Interface mutations in a nanobody designed against the ADP-ribose pyrophosphatase YjhB

Target, the NUDIX-family enzyme YjhB from Bacillota: MVMGMMKWEESYLGRLRNAMGNQKIINVSVRGIIQDGENRVLLVRRRDNGKWVMPAGSLEINESVLDGLKREIKEETGIEVEEAELIAIYSDPKYSYVSWGFEYQMLALVFHVTKWSGILKEQTDETLDARFFDLEQLSLLNLPELYMETIEDLKKFKRSGKVILK

Starting nanobody (VHH): QVQLVESGGGLVQPGGSLRLSCAASGFTVSDVQMTWVRQAPGKGPEWIADIYKNTIEYRDDSTKGRFTISRDNAKNTLYLQMTSLKPEDTALYYCTADLTLLTRSYVPQIYRGPGTQVTVSS

Structure prediction before any mutation:
């Protein structure tokens, strides 16, 4: 977990993990697909593990999913989200993952950010670097298959107009 | 069973050196991305360096040039050689293993050890 506006121990997910010990828990999170004019996808490089990821974070108590998305993207990139649309919800137990040795069941709300403003900050308290990547550049990163699935799901959503439930 | 055990930490004076070890079992260190991460009191975790196949990468900050990641495949062990240590380097140091590709997992499968404490004090 990356320290930013709130320390892990003070965050909802951190407090829940502390209370639950090693038990598998559900993490409710938001993820944002941000593209430039060449349809390159914005990734951020996390300070805590050095990995390239889509901007994402866990929902906090007393926060709507849209407000959570706006907060996470602002914290990680400096970008102001103006409009976003929900394209998918990933919740199947097959998306269960291990982070820092702990098991989580995913409940991820995936948004396509359709309008944004501000100046991309390449470095923040949580982020070492931020860049737009095309598909060839993405293939050189050791990304989980879910990230490529997410890009394909955006294409499917654009064709159908229907939110994808997985 | 995946297991990572760090060792080699301790108390050192500024300017000193330490070599941290991370003994791995349940997988082969050369097959996965291995990472050193540290967490100072009151701060979030910060990655230091990683090694995967033929590629080594270091964080581009004050630790670069002072810390060296390496692995010994015969011993299935990852190392972090630290030199010119500073009080700011005081932290719990752990290694992580990303088994995502090895297990053909759809989502991240990242494990860590309990860590080894490094304390640099004058």
């Amino acid at each position: 977990m990356v320290m930013g506006m709130m320390k892990w121990e003070e965050s909802y997910l951190g407090r829940l993990r502390n209370a639950m010990g090693n038990q598998k828990i559900i993490n409710v999170s938001v993820r944002g697909i941000i593209q430039d004019g060449e349809n390159r996808v914005l990734l951020v490089r996390r300070r805590d593990n050095g990995k390239w990821v889509m901007p994402a974070g866990s929902l906090e108590i007393n926060e709507s999913v849209l407000d959570g998305l706006k907060r996470e993207i602002k914290e990680e990139t400096g970008i102001e989200v103006e409009e976003a649309e929900l394209i998918a919800i990933y919740s199947d137990p097959k998306y269960s993952y291990v982070s820092w040795g702990f098991e989580y069941q995913m409940l991820a709300l995936v948004f396509h950010v359709t309008k944004w403003s501000g100046i991309l900050k390449e470095q923040t308290d949580e982020t070492l670097d931020a860049r737009f990547f095309d598909l060839e550049q993405l293939s050189l990163l050791n990304l989980p298959e879910l990230y490529m699935e997410t890009i394909e799901d955006l294409k499917k959503f654009k064709r159908s107009g229907k939110v994808i439930l997985k | 069973q995946v297991q990572l055990v760090e060792s080699g930490g301790g108390l050192v004076q500024p300017g000193g050196s330490l070599r941290l070890s991370c003994a791995a079992s349940g997988f082969t260190v050369s097959d996965v991305q291995m990472t050193w991460v540290r967490q100072a009191p009151g701060k979030g975790p910060e990655w230091i360096a990683d090694i995967y196949k033929n590629t080594i990468e270091y964080r581009d900050d004050s630790t670069k040039g002072r810390f060296t990641i390496s692995r010994d495949n015969a011993k299935n062990t990852l190392y972090l050689q630290m030199t010119s240590l500073k009080p700011e380097d005081t932290a719990l140091y752990y290694c992580t293993a990303d088994l995502t590709l090895l297990t053909r997992s759809y989502v991240p499968q990242i494990y860590r050890g309990p860590g080894t404490q490094v304390t640099v004090s004058s």

The site centres on target residues Tyr95 to Gly101, flanked by the Arg45 to Lys51 segment and the helix carrying Leu146. In the binder's CDR3, Tyr106, Pro108 and Ile110 form backbone hydrogen bonds with the target, Val107 rests on a hydrophobic patch, and Asp98 pairs with target Lys51. Framework residues cover target Trp100 and the region around target Arg47.

All structures and binding effects described here are computed rather than measured. Numbering runs sequentially along each chain and follows no antibody scheme. Each mutant is built on and compared with the baseline, the best design up to that point.

The Tyr106His and Tyr111Leu change is predicted to hurt binding badly. In the baseline, binder Tyr106 lies against target Tyr95 and Glu149, and binder Tyr111 against target Val98. Both replacements offer less surface for packing, but the mutant cannot be placed reliably on the target, so its contacts are unknown.

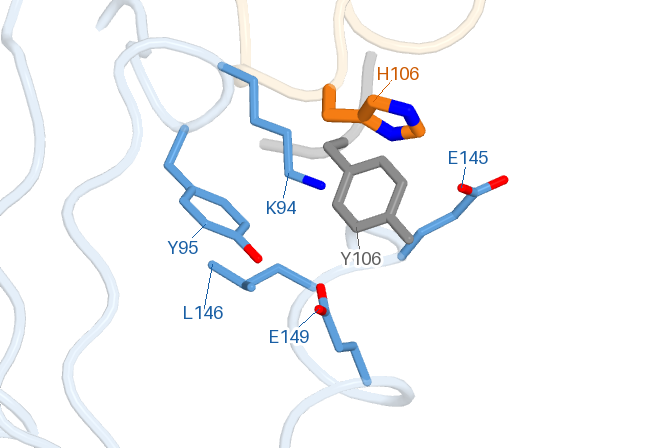
Tyr106His overlaid on the baseline pose near target Tyr95 and Glu149, with the old side chain gray, the new one orange and target residues blue. Only one of the repeated predictions is pictured each time, with dashes for its possible hydrogen bonds; a bond that most other predictions lack is treated as absent in the text.

For Gln33Met, Tyr52Trp and Leu101Phe, the computed outcome is negative for binding. Binder Gln33 hydrogen-bonds to target Lys51, a role methionine fills poorly, while binder Tyr52 and Leu101 only graze target Asn142. Loss of that bond may contribute, although no dependable model of the complex emerges to confirm it.

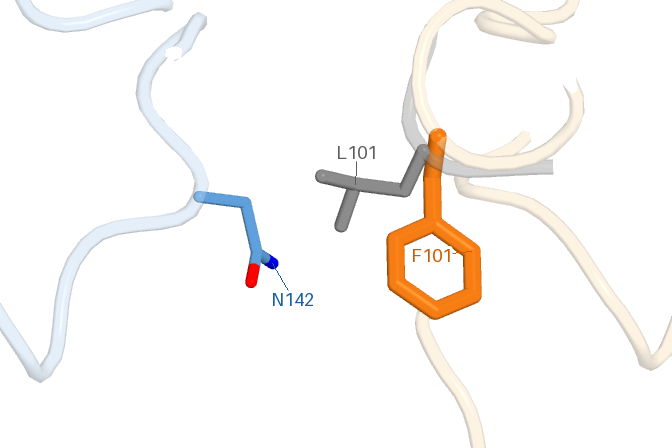
Leu101Phe overlaid on the baseline pose beside target Asn142.

Taken as a whole, the Tyr106Arg and Val107Lys mutant may well bind less tightly than the baseline, according to the prediction. Binder Val107 normally sits against target Tyr95, Tyr97 and Leu146. The new binding mode is uncertain, but adjacent positive charges probably suit this largely nonpolar patch poorly.

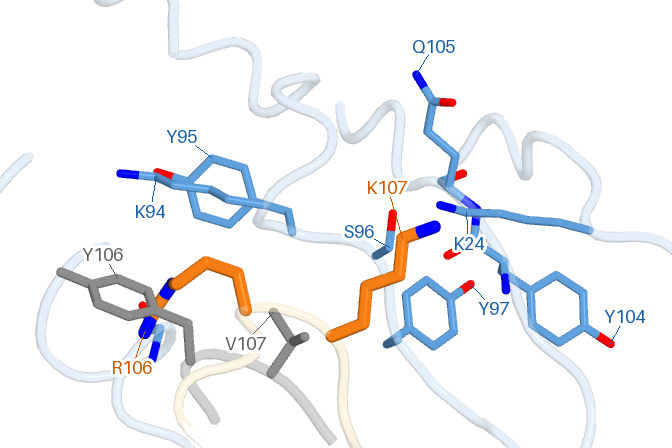
Tyr106Arg and Val107Lys overlaid on the baseline pose near target Lys94, Tyr95, Tyr97 and Leu146.

Introduced into the baseline, Gln33Ala and Tyr106Leu produce a large predicted loss in binding, with no well-defined complex. Alanine cannot keep the hydrogen bond to target Lys51, and leucine replaces the ring that lies on target Tyr95 and Glu149. This mutant alone does not separate the two effects.

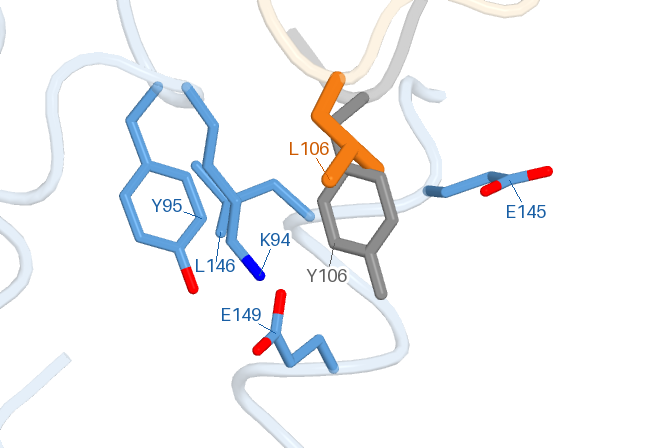
Tyr106Leu overlaid on the baseline pose near target Tyr95, Leu146 and Glu149.

The sequence containing Tyr52Trp and Tyr111Asp is predicted to bind about as tightly as the baseline and is not adopted. The tryptophan settles against target Asn142, while the aspartate gives up the contact with target Val98. Binder Gln33 and Asp98 gain hydrogen bonds to target Asn142, and binder Asp50 gains a salt bridge to target Arg45, but some packing on target Trp100 and Leu146 disappears. The gains and losses appear to cancel.

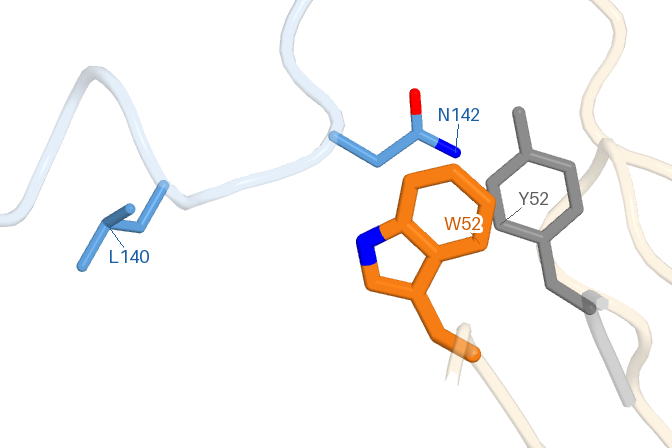
Tyr52Trp with target Leu140 and Asn142.

The Tyr52Leu, Asp98Arg and Tyr111Arg change seems to hurt modelled binding severely. Arginine at binder position 98 replaces the salt-bridge partner of target Lys51 with a like charge. Repulsion is a plausible cause, though the mutant has no trustworthy placement and the other mutations may contribute.

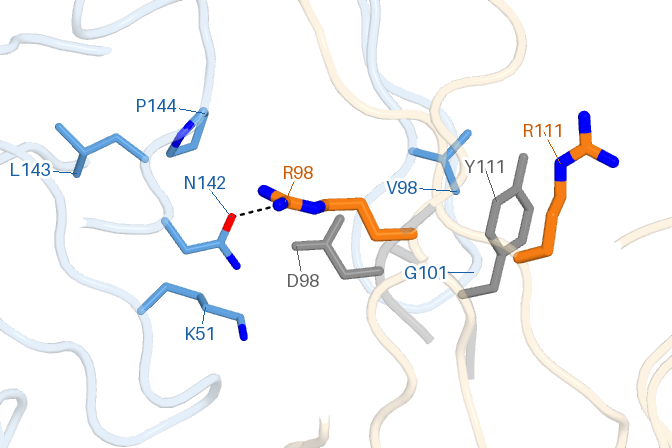
Asp98Arg and Tyr111Arg with target Lys51, Val98 and Asn142.

Computed against the baseline, Tyr52Asn with Asp98Tyr is negative for binding. Binder Tyr52 has little contact to lose, whereas tyrosine at position 98 removes the charge facing target Lys51 and adds bulk. The missing salt bridge is the likelier explanation, but the new contacts are unresolved.

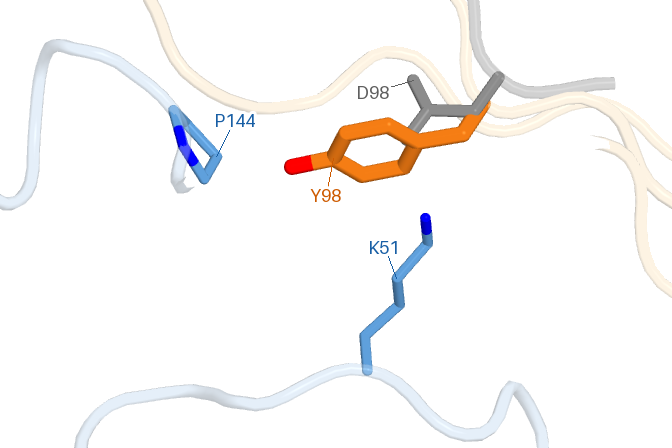
Asp98Tyr with target Lys51 and Pro144.

The Gln33Asn and Tyr106Arg mutant may well bind far less tightly than the baseline, by prediction, and its orientation is uncertain. Asparagine keeps the amide but may be too short to reach target Lys51. Arginine brings a positive charge near target Lys94, and the nearby target Glu145 and Glu149 apparently do not rescue the pair.

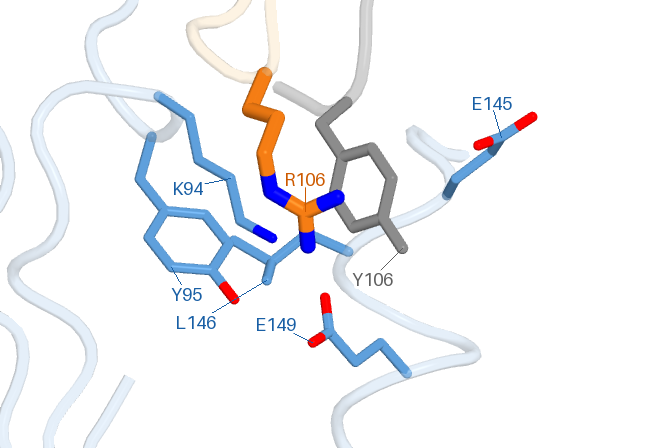
Tyr106Arg overlaid on the baseline pose near target Lys94, Glu145 and Glu149.

Placed in the baseline, Tyr52Arg and Thr96Ile produce essentially no net change in predicted binding and are not kept. Neither new side chain holds a lasting contact, so binder position 96 no longer touches target Trp100. Binder Trp47 also loses its packing on target Arg45, as does binder Arg59 on target Leu128. These losses do not explain the level result, but suggest that the contacts are dispensable.

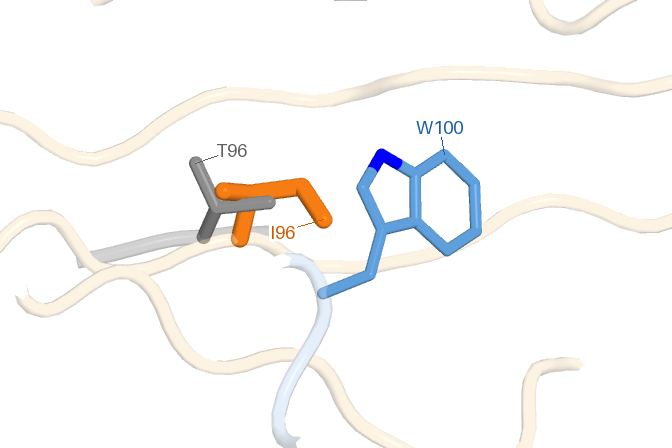
Thr96Ile with target Trp100.

The sequence containing Val107Ile and Pro108Ile is expected to bind more loosely. Binder Pro108 rests on target Pro144 and shares a backbone hydrogen bond with target Val98. Replacing proline may relax the loop shape that presents this bond, although without a settled structure an effect of binder Ile107 cannot be excluded.

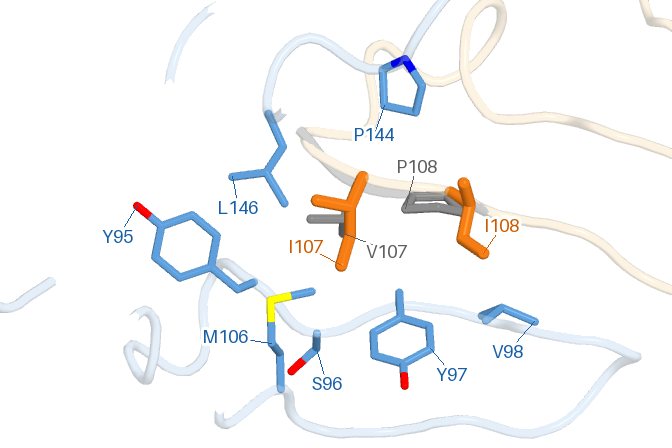
Val107Ile and Pro108Ile with target Tyr97, Val98, Pro144 and Leu146.

The Gln33Tyr, Lys53Gly and Tyr106Arg change appears to hurt computed binding and yields no reliable complex. Binder Lys53 has no stable target contact, though glycine could make CDR2 more flexible. Arginine again replaces the ring beside target Tyr95. It recurs in poorer mutants but is never tested alone.

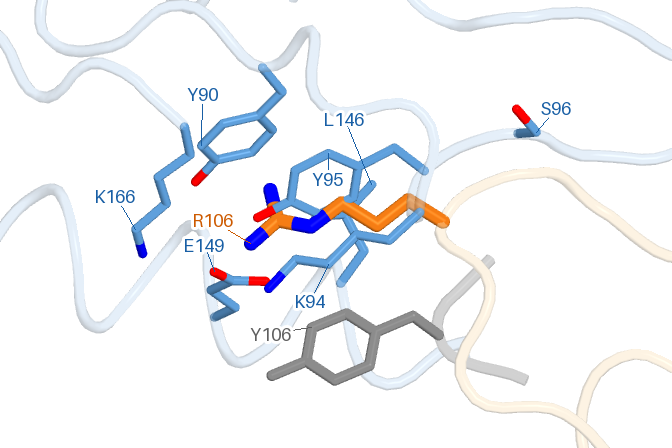
Tyr106Arg overlaid on the baseline pose near target Lys94, Tyr95, Leu146 and Glu149.

For Asp31Glu and Tyr106Leu, the computed outcome is positive for binding, and this mutant becomes the baseline. Binder residue 31 makes no persistent contact before or after. Binder Leu106 keeps the packing on target Tyr95 and the backbone bond to target Leu146, and exchanges target Glu149 for Lys94 and Glu145. The contacts point to leucine as the source of the gain, without isolating it. They also make Gln33Ala the likelier cause of the earlier loss with Tyr106Leu.

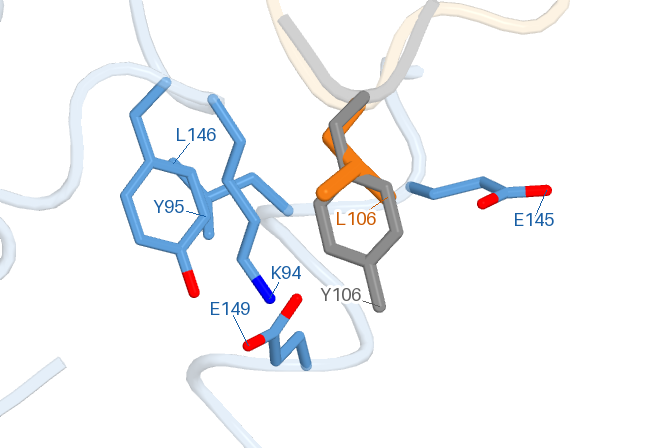
Tyr106Leu with target Lys94, Tyr95, Glu145, Leu146 and Glu149.

Taken together, Asp98Ser and Ser105Gly may well leave predicted binding far weaker than in the new baseline. Serine cannot form the salt bridge to target Lys51. Binder Ser105 only brushes target Glu145, but glycine there could loosen CDR3. The bound arrangement is too uncertain to distinguish these possibilities.

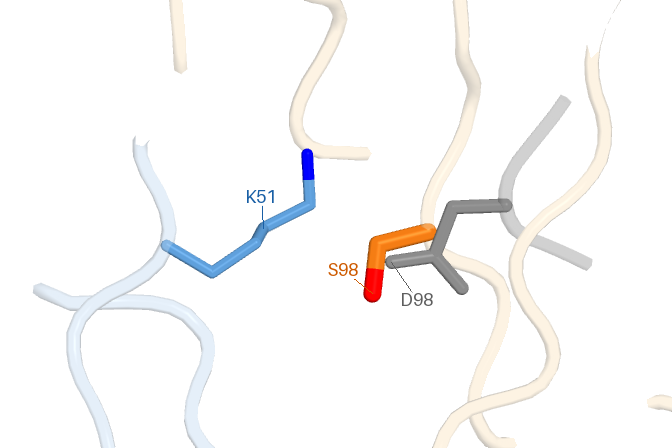
Asp98Ser with target Lys51.

Introduced into the baseline, Ser105Phe, Val107Tyr and Tyr111Gly produce a large computed loss in binding. Tyrosine may be too bulky for the space among target Tyr95, Tyr97 and Leu146. Phenylalanine adds further bulk near target Glu145, and glycine removes the side chain that covers target Val98. No credible pose is available to show which matters most.

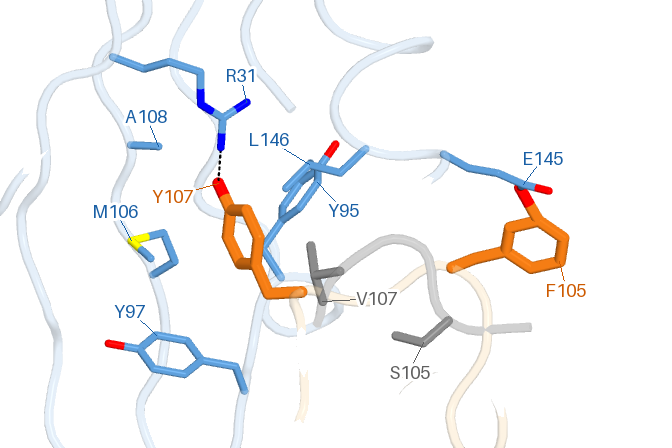
Val107Tyr and Ser105Phe with target Tyr95, Tyr97, Glu145 and Leu146.

The sequence containing Leu101Glu, Val107Leu and Ile110Glu is predicted to bind much more tightly and becomes the baseline. Binder Leu107 retains the contacts of valine and also reaches target Ser96 and Met106, suggesting a better-filled pocket. Where binder Ile110 simply leans on target Lys51, Glu110 forms a salt bridge with it and a hydrogen bond to target Asn49, while keeping the backbone bonds to target Val98, Trp100 and Gly101.

Some contact is given up in exchange. Binder residue 101 goes from packing against target Asn142 in the preceding baseline to skimming it, and binder Gln33 loses its bond to target Lys51. Positions 107 and 110 therefore offer the clearest explanation for the gain, though their shares are unknown.

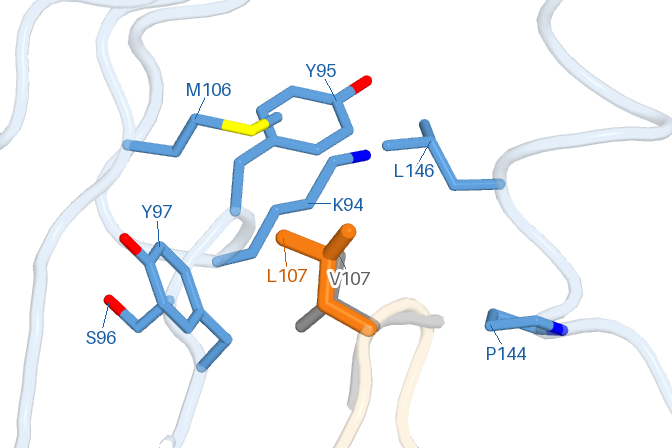
Val107Leu with target Tyr95, Ser96, Tyr97, Met106 and Leu146.

The Pro108Lys and Gln109Phe change seems to hurt predicted binding greatly. Lysine keeps the backbone bond to target Val98 but moves from target Pro144 to Ser99. Phenylalanine lies on target Val98 and forfeits the hydrogen bond that binder Gln109 makes to the backbone of target Ser96 in this baseline. Although binder Tyr111 gains contact with target Gly101, binder Val37 and Pro45 leave target Trp100, and binder Glu110 loses its bond to target Asn49. The disturbance thus appears to spread beyond the mutated pair.

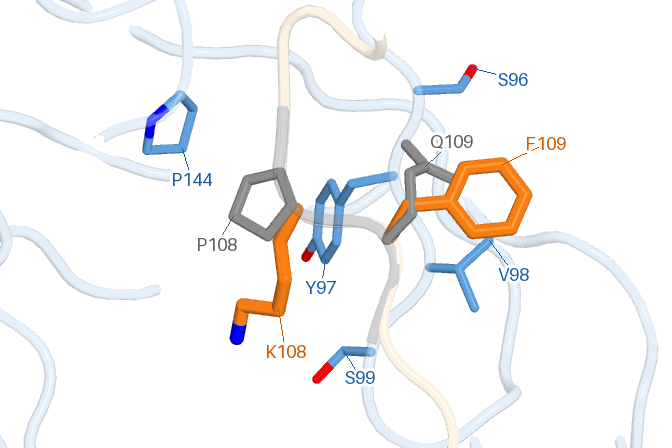
Pro108Lys and Gln109Phe with target Ser96, Val98, Ser99 and Pro144.

Computed against the baseline, the combination of Asp98Gln, Leu107Ile and Glu110Lys is strongly negative for binding. Target Lys51 loses its acidic partners and would face another lysine, while the β-branched isoleucine may fit the hydrophobic pocket less well than leucine. Charge mismatch is a likely cause, inferred from the baseline because the mutant's position is poorly determined.

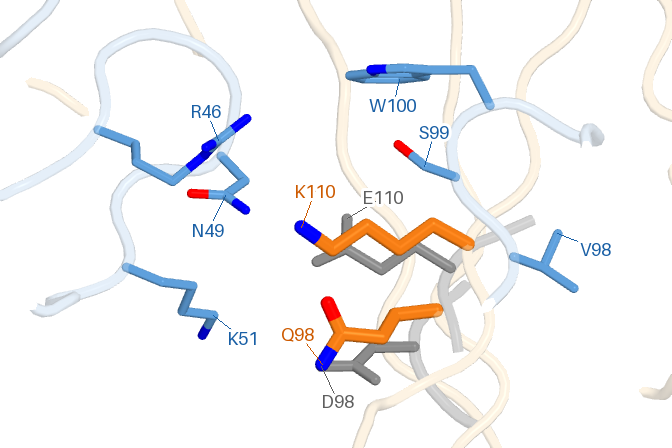
Glu110Lys and Asp98Gln with target Asn49, Lys51 and Trp100.

The Glu101Ala, Leu106Tyr and Leu107Val mutant may well bind less tightly than the baseline, as modelled. Alanine loses the faint contact with target Asn142, the restored tyrosine trades target Lys94 for Glu149, and valine no longer reaches target Ser96 or Met106. Binder Gln109 regains packing on target Val98. Since binder Glu110 remains, the loss suggests that the residues at 101, 106 and 107 contribute as a group, most plausibly through the leucines.

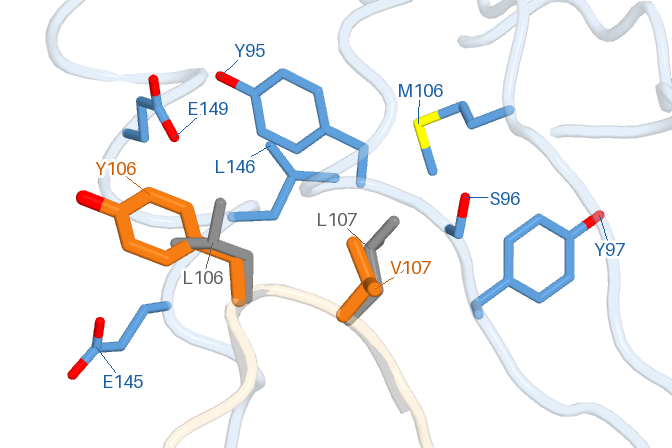
Leu107Val and Leu106Tyr with target Tyr95, Ser96, Met106 and Glu149.

The best design carries Asp31Glu, Leu101Glu, Tyr106Leu, Val107Leu and Ile110Glu. It is predicted to bind far better than the starting nanobody, with moderate confidence in the modelled interface.

Final sequence: QVQLVESGGGLVQPGGSLRLSCAASGFTVSEVQMTWVRQAPGKGPEWIADIYKNTIEYRDDSTKGRFTISRDNAKNTLYLQMTSLKPEDTALYYCTADLTELTRSLLPQEYRGPGTQVTVSS

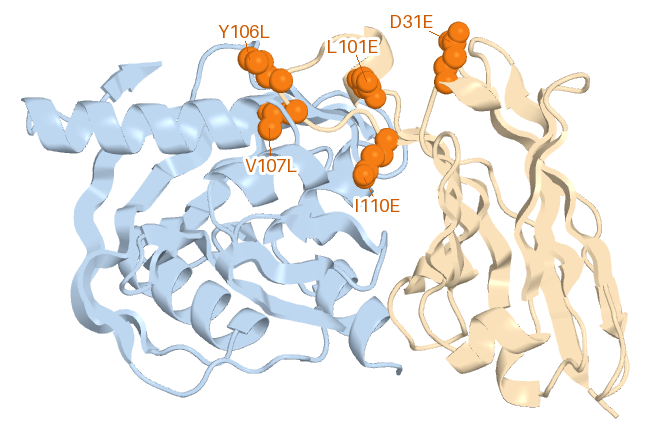
The final complex, with the target pale blue, the binder pale orange and side chains that differ from the start as orange spheres.

The predictions favor a binder whose CDR3 residues 106 to 110 carry the interface, with backbone hydrogen bonds to target Val98, Trp100, Gly101 and Leu146. Leucine is the preferred side chain among those tried at binder positions 106 and 107, covering target Tyr95 and reaching toward target Met106. Binder Pro108 and Gln109 are best retained, probably because they hold this stretch in place. Acidic residues at binder positions 98 and 110 suit target Lys51. Around this core, binder Val37, Pro45, Tyr94 and Arg112 enclose target Trp100, binder Trp47 lies along target Arg47 to Gly50, and binder Glu57 pairs with target Arg45, although no mutant tests these supporting residues.

The predictions disfavor designs that remove the acid at binder position 98, place positive charge beside target Lys51 or at binder positions 106 to 108, or put an aromatic ring at 107. Every mutant that replaces binder Gln33 also fares worse, though its hydrogen bond is absent from the final design. Binder positions 52, 96 and 111 appear more tolerant in some combinations. Because every mutant carries several mutations, these preferences are firmer as a pattern than for any single residue.